# Designing a nanobody against a DUF433 domain-containing protein

Target, a bacterial DUF433 domain-containing protein: MIEKSYVEKREGGYWVADSRVSLDSIVYAFLEGHTAESIQQSFPVLTLEQVYGSITYYLANGESIDAYLQEQQAAFEALKDKLRRRHPQMAQRMAEIKQQRQAAQA

Starting nanobody, numbered sequentially rather than by an antibody scheme: DVQLQESGGGLVQAGGSLRLSCAASGSISSLLAIGWWRQAPGKEREFVARITKIGIIKLADSVKGRFTISIDSAENTLALQMNRLKPEDTAVYYCFAVRLGNYWGQGTQVTVSS

Co-folded model of the target and the binder:
Amino acid sequence: MIEKSYVEKREGGYWVADSRVSLDSIVYAFLEGHTAESIQQSFPVLTLEQVYGSITYYLANGESIDAYLQEQQAAFEALKDKLRRRHPQMAQRMAEIKQQRQAAQA
Amino acid sequence: DVQLQESGGGLVQAGGSLRLSCAASGSISSLLAIGWWRQAPGKEREFVARITKIGIIKLADSVKGRFTISIDSAENTLALQMNRLKPEDTAVYYCFAVRLGNYWGQGTQVTVSS
């Protein structure tokens, strides 16, 4: 009798068991139309069994994993927007300080 | 068991636009993902774009900012809007769908002249 868990939930994320490969990576590759064999070639640290097990886990837990993926995408987009806003504000402030120094020296 | 039919391909000059459509035999809302791959002559197929059941979009880096993928739920069709086309976009474009396995259309030719 074999009892195997192919996916581990750690630190708010899902991971291929006994690895540092995220479940997200495997699921998105699958949703891009790649075969399990093609996915394994892209993640050579994994066995084909681990790839199939991860896909099967997703197929069996689709609602939970879809919700998780949506949360991760929203968090990523929010971080990107925050960093984009900080960089333009910093660049403009640096330009303003430069102009003030140049005007004071004229 | 999912049948896909592409349309909208053709000949266009560089810088032009085309809109591809993909009709699906079953409800697109029942699919895990739907999207596009392409294959240029003598090259391997390459991923272009997909949208997941929950609306997460991925575009290949080579088409980002030029291509837009969308679903018309009322017409049960997938669309690919291709703008600022380049000769390297010349390929057969295939619609694909993911459910328990992968399903493919027969492809539509896009030719971009220089």
């Amino acid at each position: 009798m074999i009892e195997k868990s192919y996916v581990e939930k750690r630190e708010g994320g899902y991971w291929v068991a006994d690895s540092r490969v995220s479940l997200d990576s495997i699921v998105y590759a699958f949703l891009e139309g790649h075969t399990a064999e093609s996915i394994q070639q892209s993640f050579p640290v994994l066995t084909l069994e681990q790839v199939y097990g991860s896909i099967t886990y997703y197929l069996a837990n689709g609602e939970s994993i879809d919700a998780y993926l949506q949360e991760q995408q929203a968090a990523f987009e929010a971080l990107k927007d925050k960093l984009r806003r900080r960089h333009p504000q910093m660049a403009q402030r640096m330009a303003e300080i430069k102009q003030q120094r140049q005007a004071a020296q004229a | 068991d999912v049948q896909l039919q592409e349309s909208g391909g053709g000949l266009v000059q560089a810088g032009g636009s085309l809109r591809l459509s993909c009709a699906a035999s079953g409800s697109i809302s029942s699919l895990l993902a739907i999207g596009w791959w392409r294959q240029a002559p003598g090259k391997e197929r390459e991923f272009v774009a997909r949208i997941t059941k929950i609306g997460i979009i991925k575009l290949a880096d080579s088409v980002k900012g030029r291509f837009t993928i969308s679903i018309d739920s009322a017409e049960n069709t997938l669309a690919l809007q291709m703008n600022r086309l380049k000769p390297e976009d010349t390929a057969v474009y295939y619609c694909f769908a993911v459910r328990l396995g992968n399903y493919w259309g027969q492809g539509t030719q896009v030719t971009v002249s220089s």

All structures and binding effects described here were predicted by computer, and none was measured in a laboratory.

## T52M

The first swap replaced the binder's T52, a CDR2 residue that only grazed target L31, with methionine. Judged against the starting design, T52M conferred improved predicted binding.

M52 lay against target Y28 and L31, and the backbone of binder I54 gained a hydrogen bond to target Q70. The longer, flexible side chain probably reached a nonpolar surface that threonine could not, outweighing the loss of binder R50's salt bridge to target E32 and binder I56's contact with Y28. This variant became the reference, the best design so far and the base for further swaps.

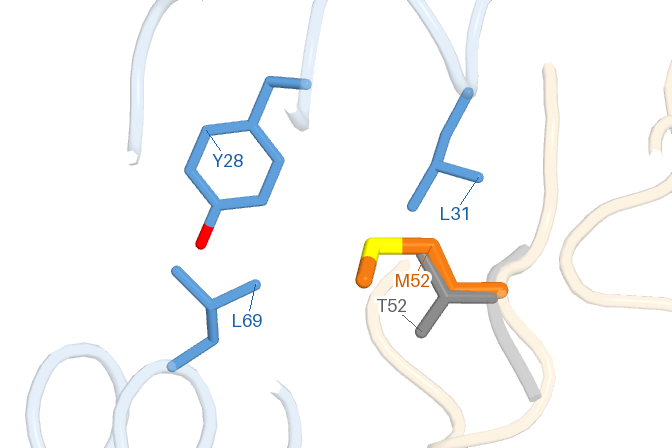
T52M beside target Y28, L31 and L69, with the old side chain gray, the new one orange and target residues blue. In every panel, a dashed line is a polar contact in that particular model; the description keeps to bonds found in a majority of the models.

## I54L

Binder I54, in CDR2, rested on target helix residues D66 and Q70, with its backbone hydrogen-bonded to Q70. Against the target, I54L made for a much worse predicted binder.

Leucine still touched both residues, but the hydrogen bond disappeared, as did binder I56's contact with target Q73. Leucine branches one carbon farther from the backbone than isoleucine, which may have shifted the loop. I54 stayed.

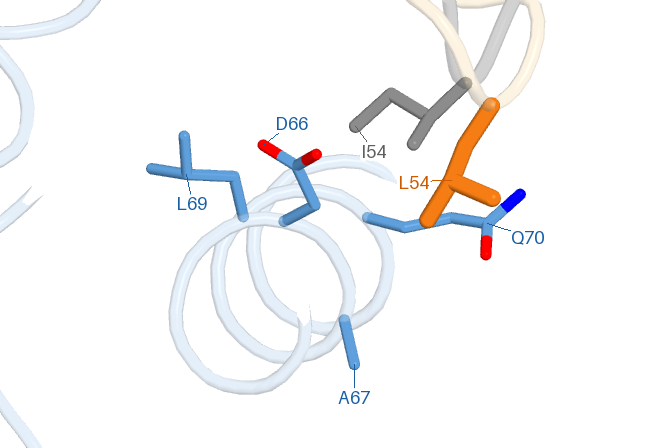
I54L beside target D66, A67, L69 and Q70.

## I56D

In the same loop, binder I56 leaned on target L69 and Q73. Swapping it for aspartate was a predicted regression from the reference.

D56 left L69 and scarcely reached Q73, and binder I54 lost its hydrogen bond to target Q70. A short, charged side chain was probably a poor substitute for hydrocarbon beside a leucine. The swap was dropped.

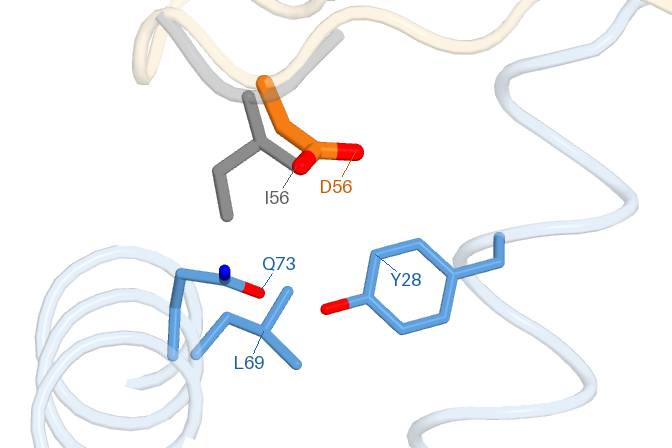
I56D beside target Y28, L69 and Q73.

## L32V and N102H

Binder L32, in CDR1, touched target L31, while binder N102, in CDR3, sat against target G33 and hydrogen-bonded to its backbone. Together, L32V and N102H yielded a binder predicted to grip about as firmly as the reference.

V32 touched target L31 and Y58. H102 spread across target F30, G33 and H34, bonding to the F30 backbone instead. Binder R50 regained its salt bridge to target E32, while binder K58 lost some packing there. This result alone could not distinguish neutral swaps from opposing ones, and the reference stood.

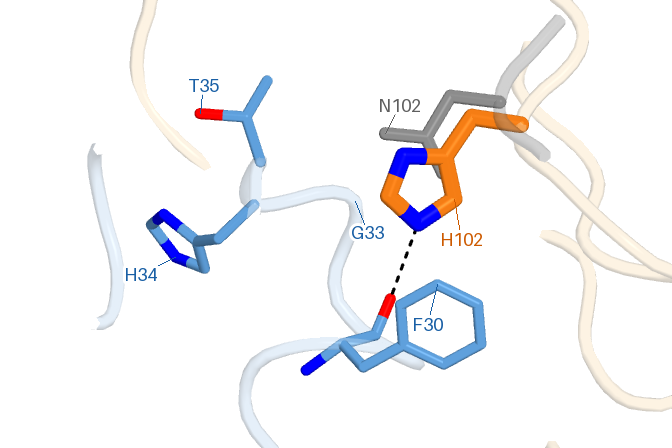
N102H beside target F30, G33, H34 and T35.

## F96D

The ring of binder F96, at the base of CDR3, lay on target E32 and G33. The predicted effect of F96D was strongly unfavorable.

The variant could not be placed reliably on the target, so its contacts were unknown. Removing a broad nonpolar face and bringing a negative charge near E32 could both have contributed. F96 was retained.

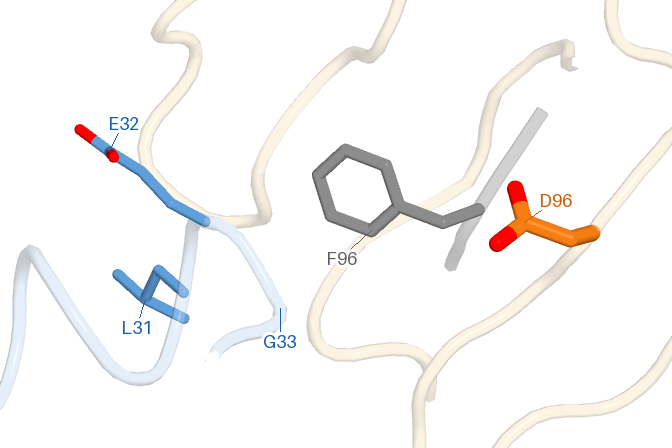
F96D beside target L31, E32 and G33.

## F96I

Next, isoleucine replaced the binder's F96 ring over target E32 and G33. With this variant, binding was expected to fall far below that of the reference.

I96 made only glancing contact with G33, and the surrounding contacts rearranged, with binder I56, K58 and N102 all losing packing. Hydrophobicity alone seemed insufficient. Glycine has no side chain, so it leaves backbone exposed that a flat ring may cover better than a branched chain. The variant was set aside.

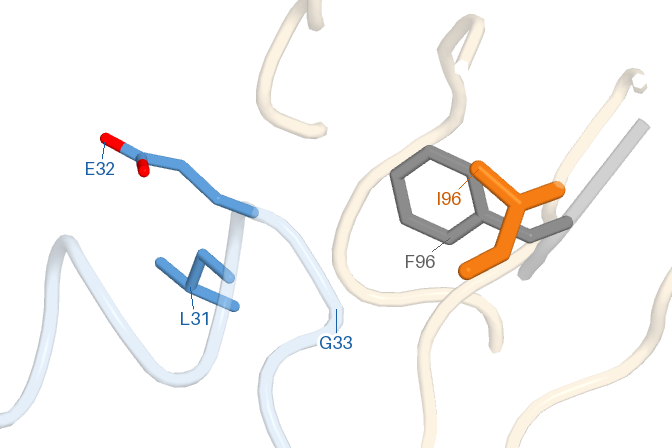
F96I beside target L31, E32 and G33.

## N102H

Binder N102, which touched target G33 and bonded to its backbone, was now swapped alone. Judged against the reference, N102H conferred improved predicted binding.

Histidine again covered target F30, G33 and H34 and hydrogen-bonded to the F30 backbone. Binder L32 gained contact with target Y58, and binder R50 recovered its salt bridge to target E32. The imidazole ring probably helped by offering more surface while still supplying a polar partner for the backbone. By inference, L32V had offset this benefit in the earlier pair. The new reference carried T52M and N102H.

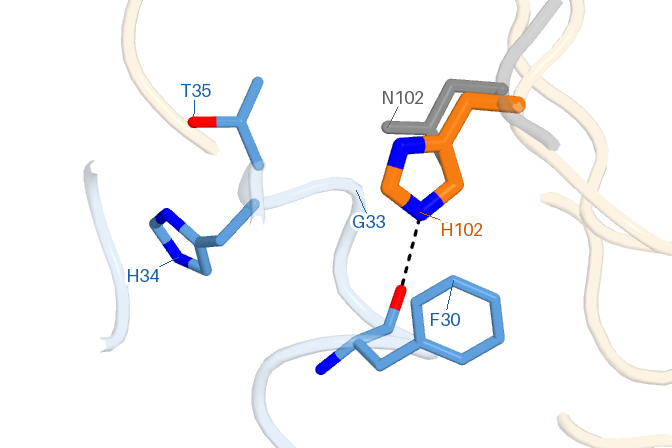
N102H beside target F30, G33, H34 and T35.

## L32I and R50K

Binder L32 now touched target L31 and Y58, and binder R50, in CDR2, lay against target E32 in a salt bridge. Against the target, L32I with R50K made for a much worse predicted binder.

I32 kept the same partners, while K50 preserved the salt bridge and added a hydrogen bond to the backbone of target Y28. These contacts did not explain the decline, and neither swap could be singled out. Both were discarded, conservative though they looked.

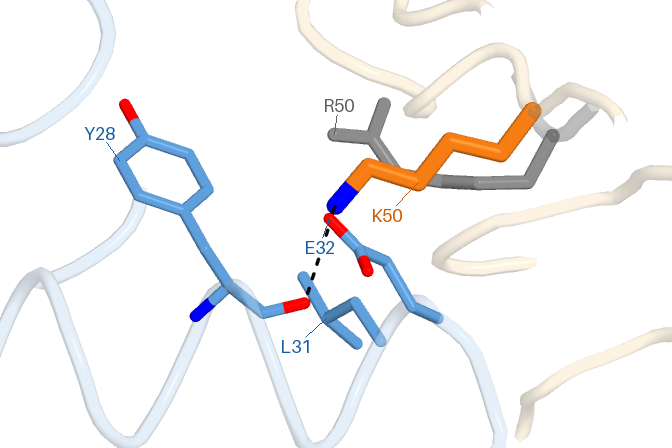
R50K beside target Y28, L31 and E32.

## R50G and H102M

Binder R50 paired with target E32, and binder H102 covered target F30, G33 and H34. Combining R50G with H102M was a large predicted regression from the reference.

No dependable binding arrangement emerged. Glycine removed a charged partner for E32, and methionine could not reproduce histidine's hydrogen bond to the F30 backbone. Either loss might have mattered, and neither swap was kept.

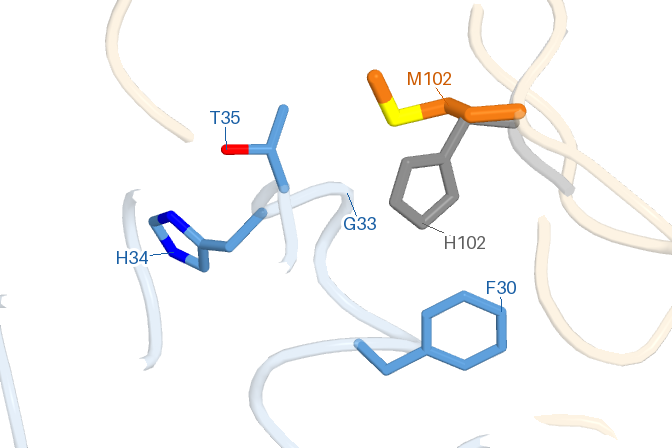
H102M beside target F30, G33, H34 and T35, with the variant laid onto the earlier design's pose.

## A33F and K58H

Binder A33, in CDR1, nestled against target L31, and binder K58, in CDR2, formed a salt bridge with target E32. A33F with K58H yielded a binder predicted to grip far less firmly than the reference.

Its position on the target was uncertain. Phenylalanine may have crowded a space suited to a methyl group, while histidine, shorter than lysine and mostly uncharged, may have left E32 poorly paired. The causes could not be separated, and the reference was unchanged.

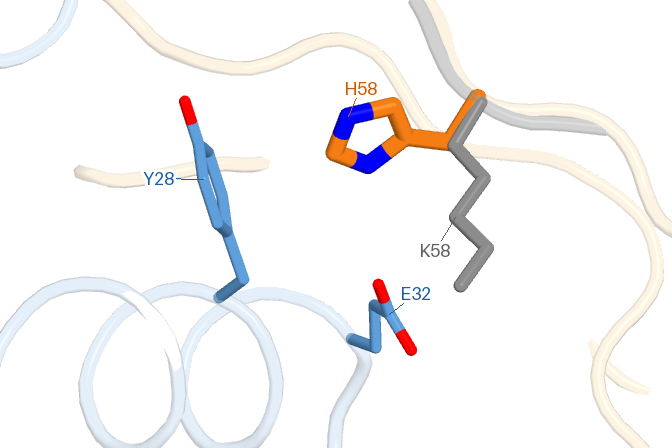
K58H beside target Y28 and E32, with the variant superimposed on the earlier design's pose.

## M52F

Binder M52 lay against target Y28 and L31. Swapping it for phenylalanine was predicted to be strongly unfavorable.

F52 touched the same residues, but binder I54 lost its backbone hydrogen bond to target Q70. With methionine ahead of both threonine and phenylalanine, this site seemed to need reach and flexibility together. A rigid ring may have displaced the neighboring loop. M52 stayed.

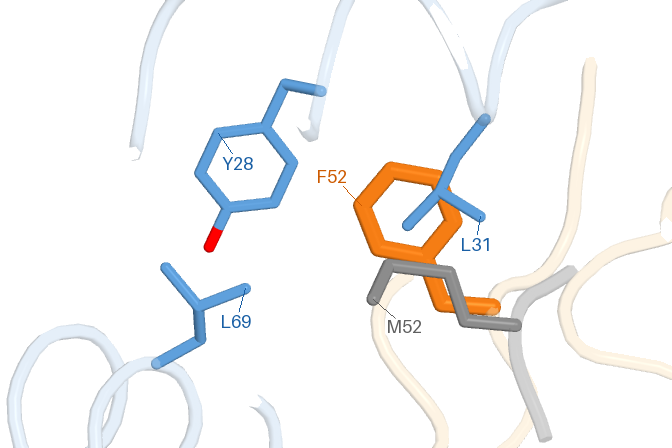
M52F beside target Y28, L31 and L69.

## F96H

Histidine was tried in place of binder F96, which covered target E32 and G33. Binding was expected to decrease sharply relative to the reference.

H96 touched G33 but no longer E32. Binder R50's salt bridge, H102's hydrogen bond and L32's contact with target Y58 also disappeared. The smaller, more polar ring probably supported this part of the interface less well than phenylalanine, which was retained.

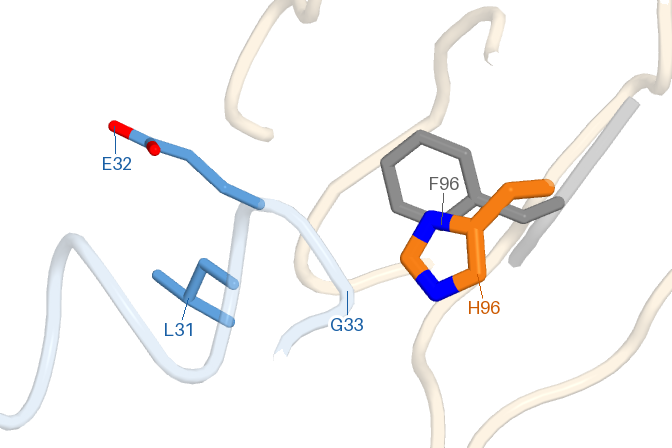
F96H beside target L31, E32 and G33.

## K58D and V98M

Binder K58 made a salt bridge to target E32, and binder V98, in CDR3, rested on target F30 and L31. Judged against the reference, K58D with V98M conferred greatly diminished predicted binding.

The complex could not be modelled with confidence. Aspartate would turn attraction to E32 into repulsion, and methionine might overfill the valine's space, but the pairing left their shares unresolved. Both swaps were dropped.

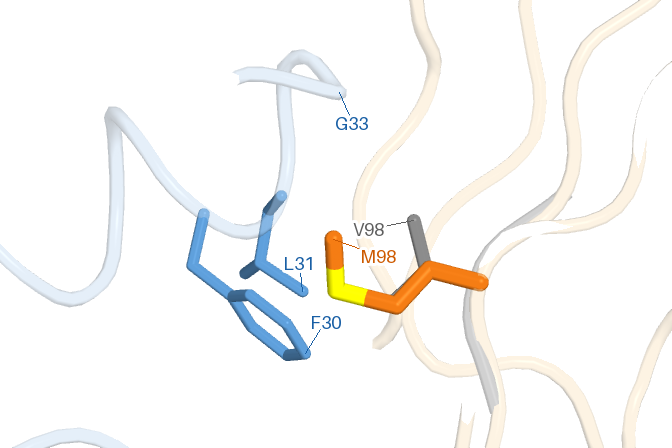
V98M beside target F30, L31 and G33, with the variant laid onto the earlier design's pose.

## L32A

Binder L32, in contact with target L31 and Y58, was shortened to alanine. Against the target, L32A made for an essentially unchanged predicted binder.

A32 only brushed those residues, suggesting that leucine's packing had contributed little. It also meant that smaller size alone could not explain the apparent cost of L32V. The reference kept its leucine.

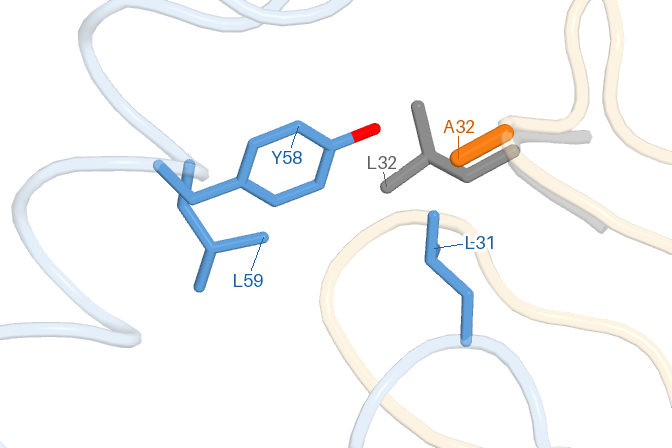
L32A beside target L31, Y58 and L59.

## L32R and L100E

Binder L32 touched target L31 and Y58, while binder L100, in CDR3, just skimmed target F30 and L59. Combining L32R with L100E was a predicted improvement on the reference.

R32 stretched along target Y58 and L59 and hydrogen-bonded to the L59 backbone, and binder R50 gained contact with target L31. E100 remained as peripheral as leucine had been. Arginine's long stem and polar tip offered a plausible explanation, but neither swap was tested alone, so the credit belonged to the pair. Both entered the reference.

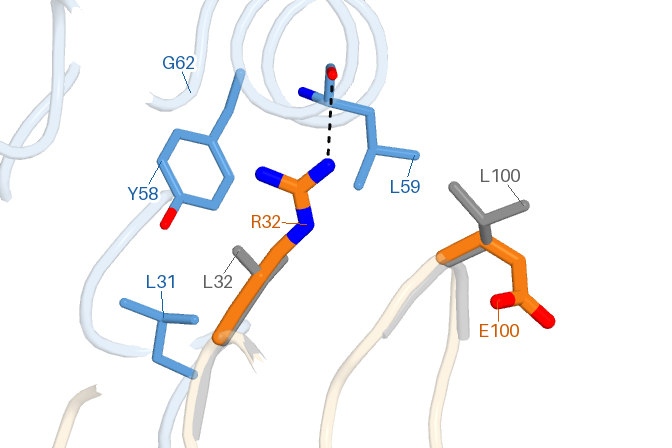
L32R and L100E, shown with target L31, Y58, L59 and G62.

## R32F and A33V

Binder R32 lay along target Y58 and L59, bonded to the L59 backbone, and binder A33 touched target L31. R32F with A33V yielded a binder predicted to grip much less firmly than the reference.

F32 reached target Y58, L59 and G62 but could not form the hydrogen bond. V33 still touched L31, while binder R50 lost its contact there. The missing bond, crowding at position 33, or both could have been responsible. Neither swap was carried forward.

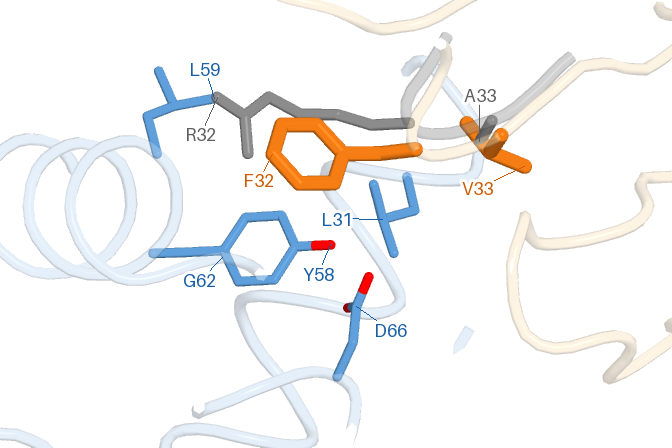
R32F and A33V beside target L31, Y58, L59, G62 and D66.

## F96Y

Binder F96, lying over target E32 and G33, was swapped for tyrosine. The predicted effect on binding was about neutral.

Y96 preserved the packing and added hydrogen bonds to the backbone of target L31 and E32. Keeping the six-membered ring probably explained why it was tolerated. The new bonds may only have repaid the cost of removing water from the hydroxyl. The reference kept F96.

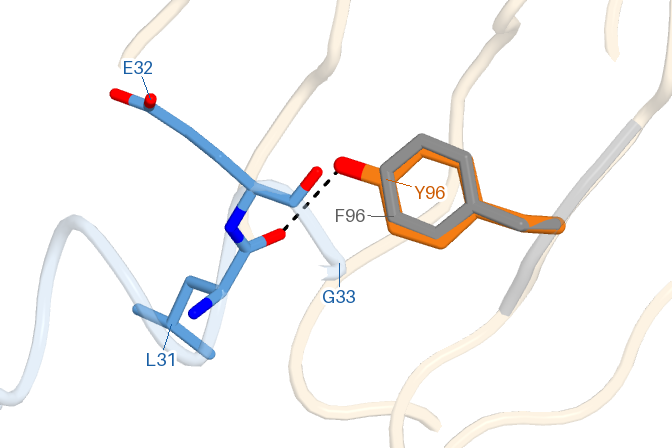
F96Y beside target L31, E32 and G33.

## What the predictions favored

The best design carried L32R, T52M, L100E and N102H. It had a confidently modelled interface and was predicted to bind far better than the starting nanobody.

Final sequence: DVQLQESGGGLVQAGGSLRLSCAASGSISSLRAIGWWRQAPGKEREFVARIMKIGIIKLADSVKGRFTISIDSAENTLALQMNRLKPEDTAVYYCFAVREGHYWGQGTQVTVSS

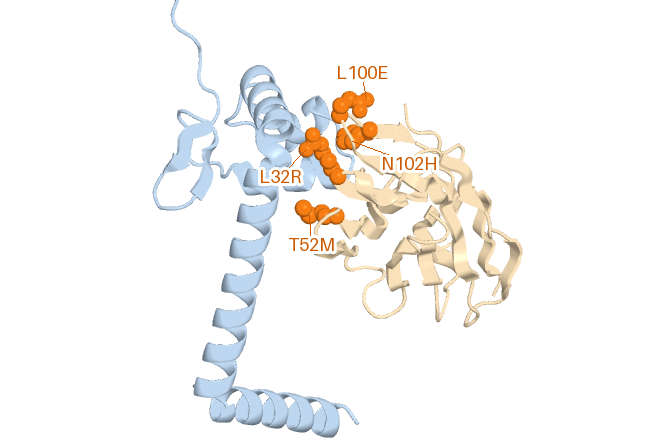
The final complex, with the target pale blue, the binder pale orange and side chains that differ from the start as orange spheres.

The interface centered on target F30 through H34, where a helix gives way to a loop. The predictions favored phenylalanine or tyrosine at binder position 96 over target E32 and G33, and histidine at 102 to combine packing with a backbone hydrogen bond. Binder framework residues W37 and F47, never varied, also contacted E32, and K58 supplied its salt bridge. Binder R50 ended against target L31, without its earlier salt bridge. Every variant that altered R50 or K58, or enlarged the compact A33 or V98, fared much worse, though each carried a second swap.

Along the target's helices, the predictions favored flexible methionine at binder position 52 against Y28 and L31, and isoleucines at 54 and 56 against D66, Q70 and Q73. Binder position 32 tolerated alanine but did best as arginine, reaching the target's L59 backbone, in company with E100.

The clearest things to avoid, by these predictions, were aspartate, isoleucine or histidine at binder position 96, phenylalanine at 52, leucine at 54 and aspartate at 56.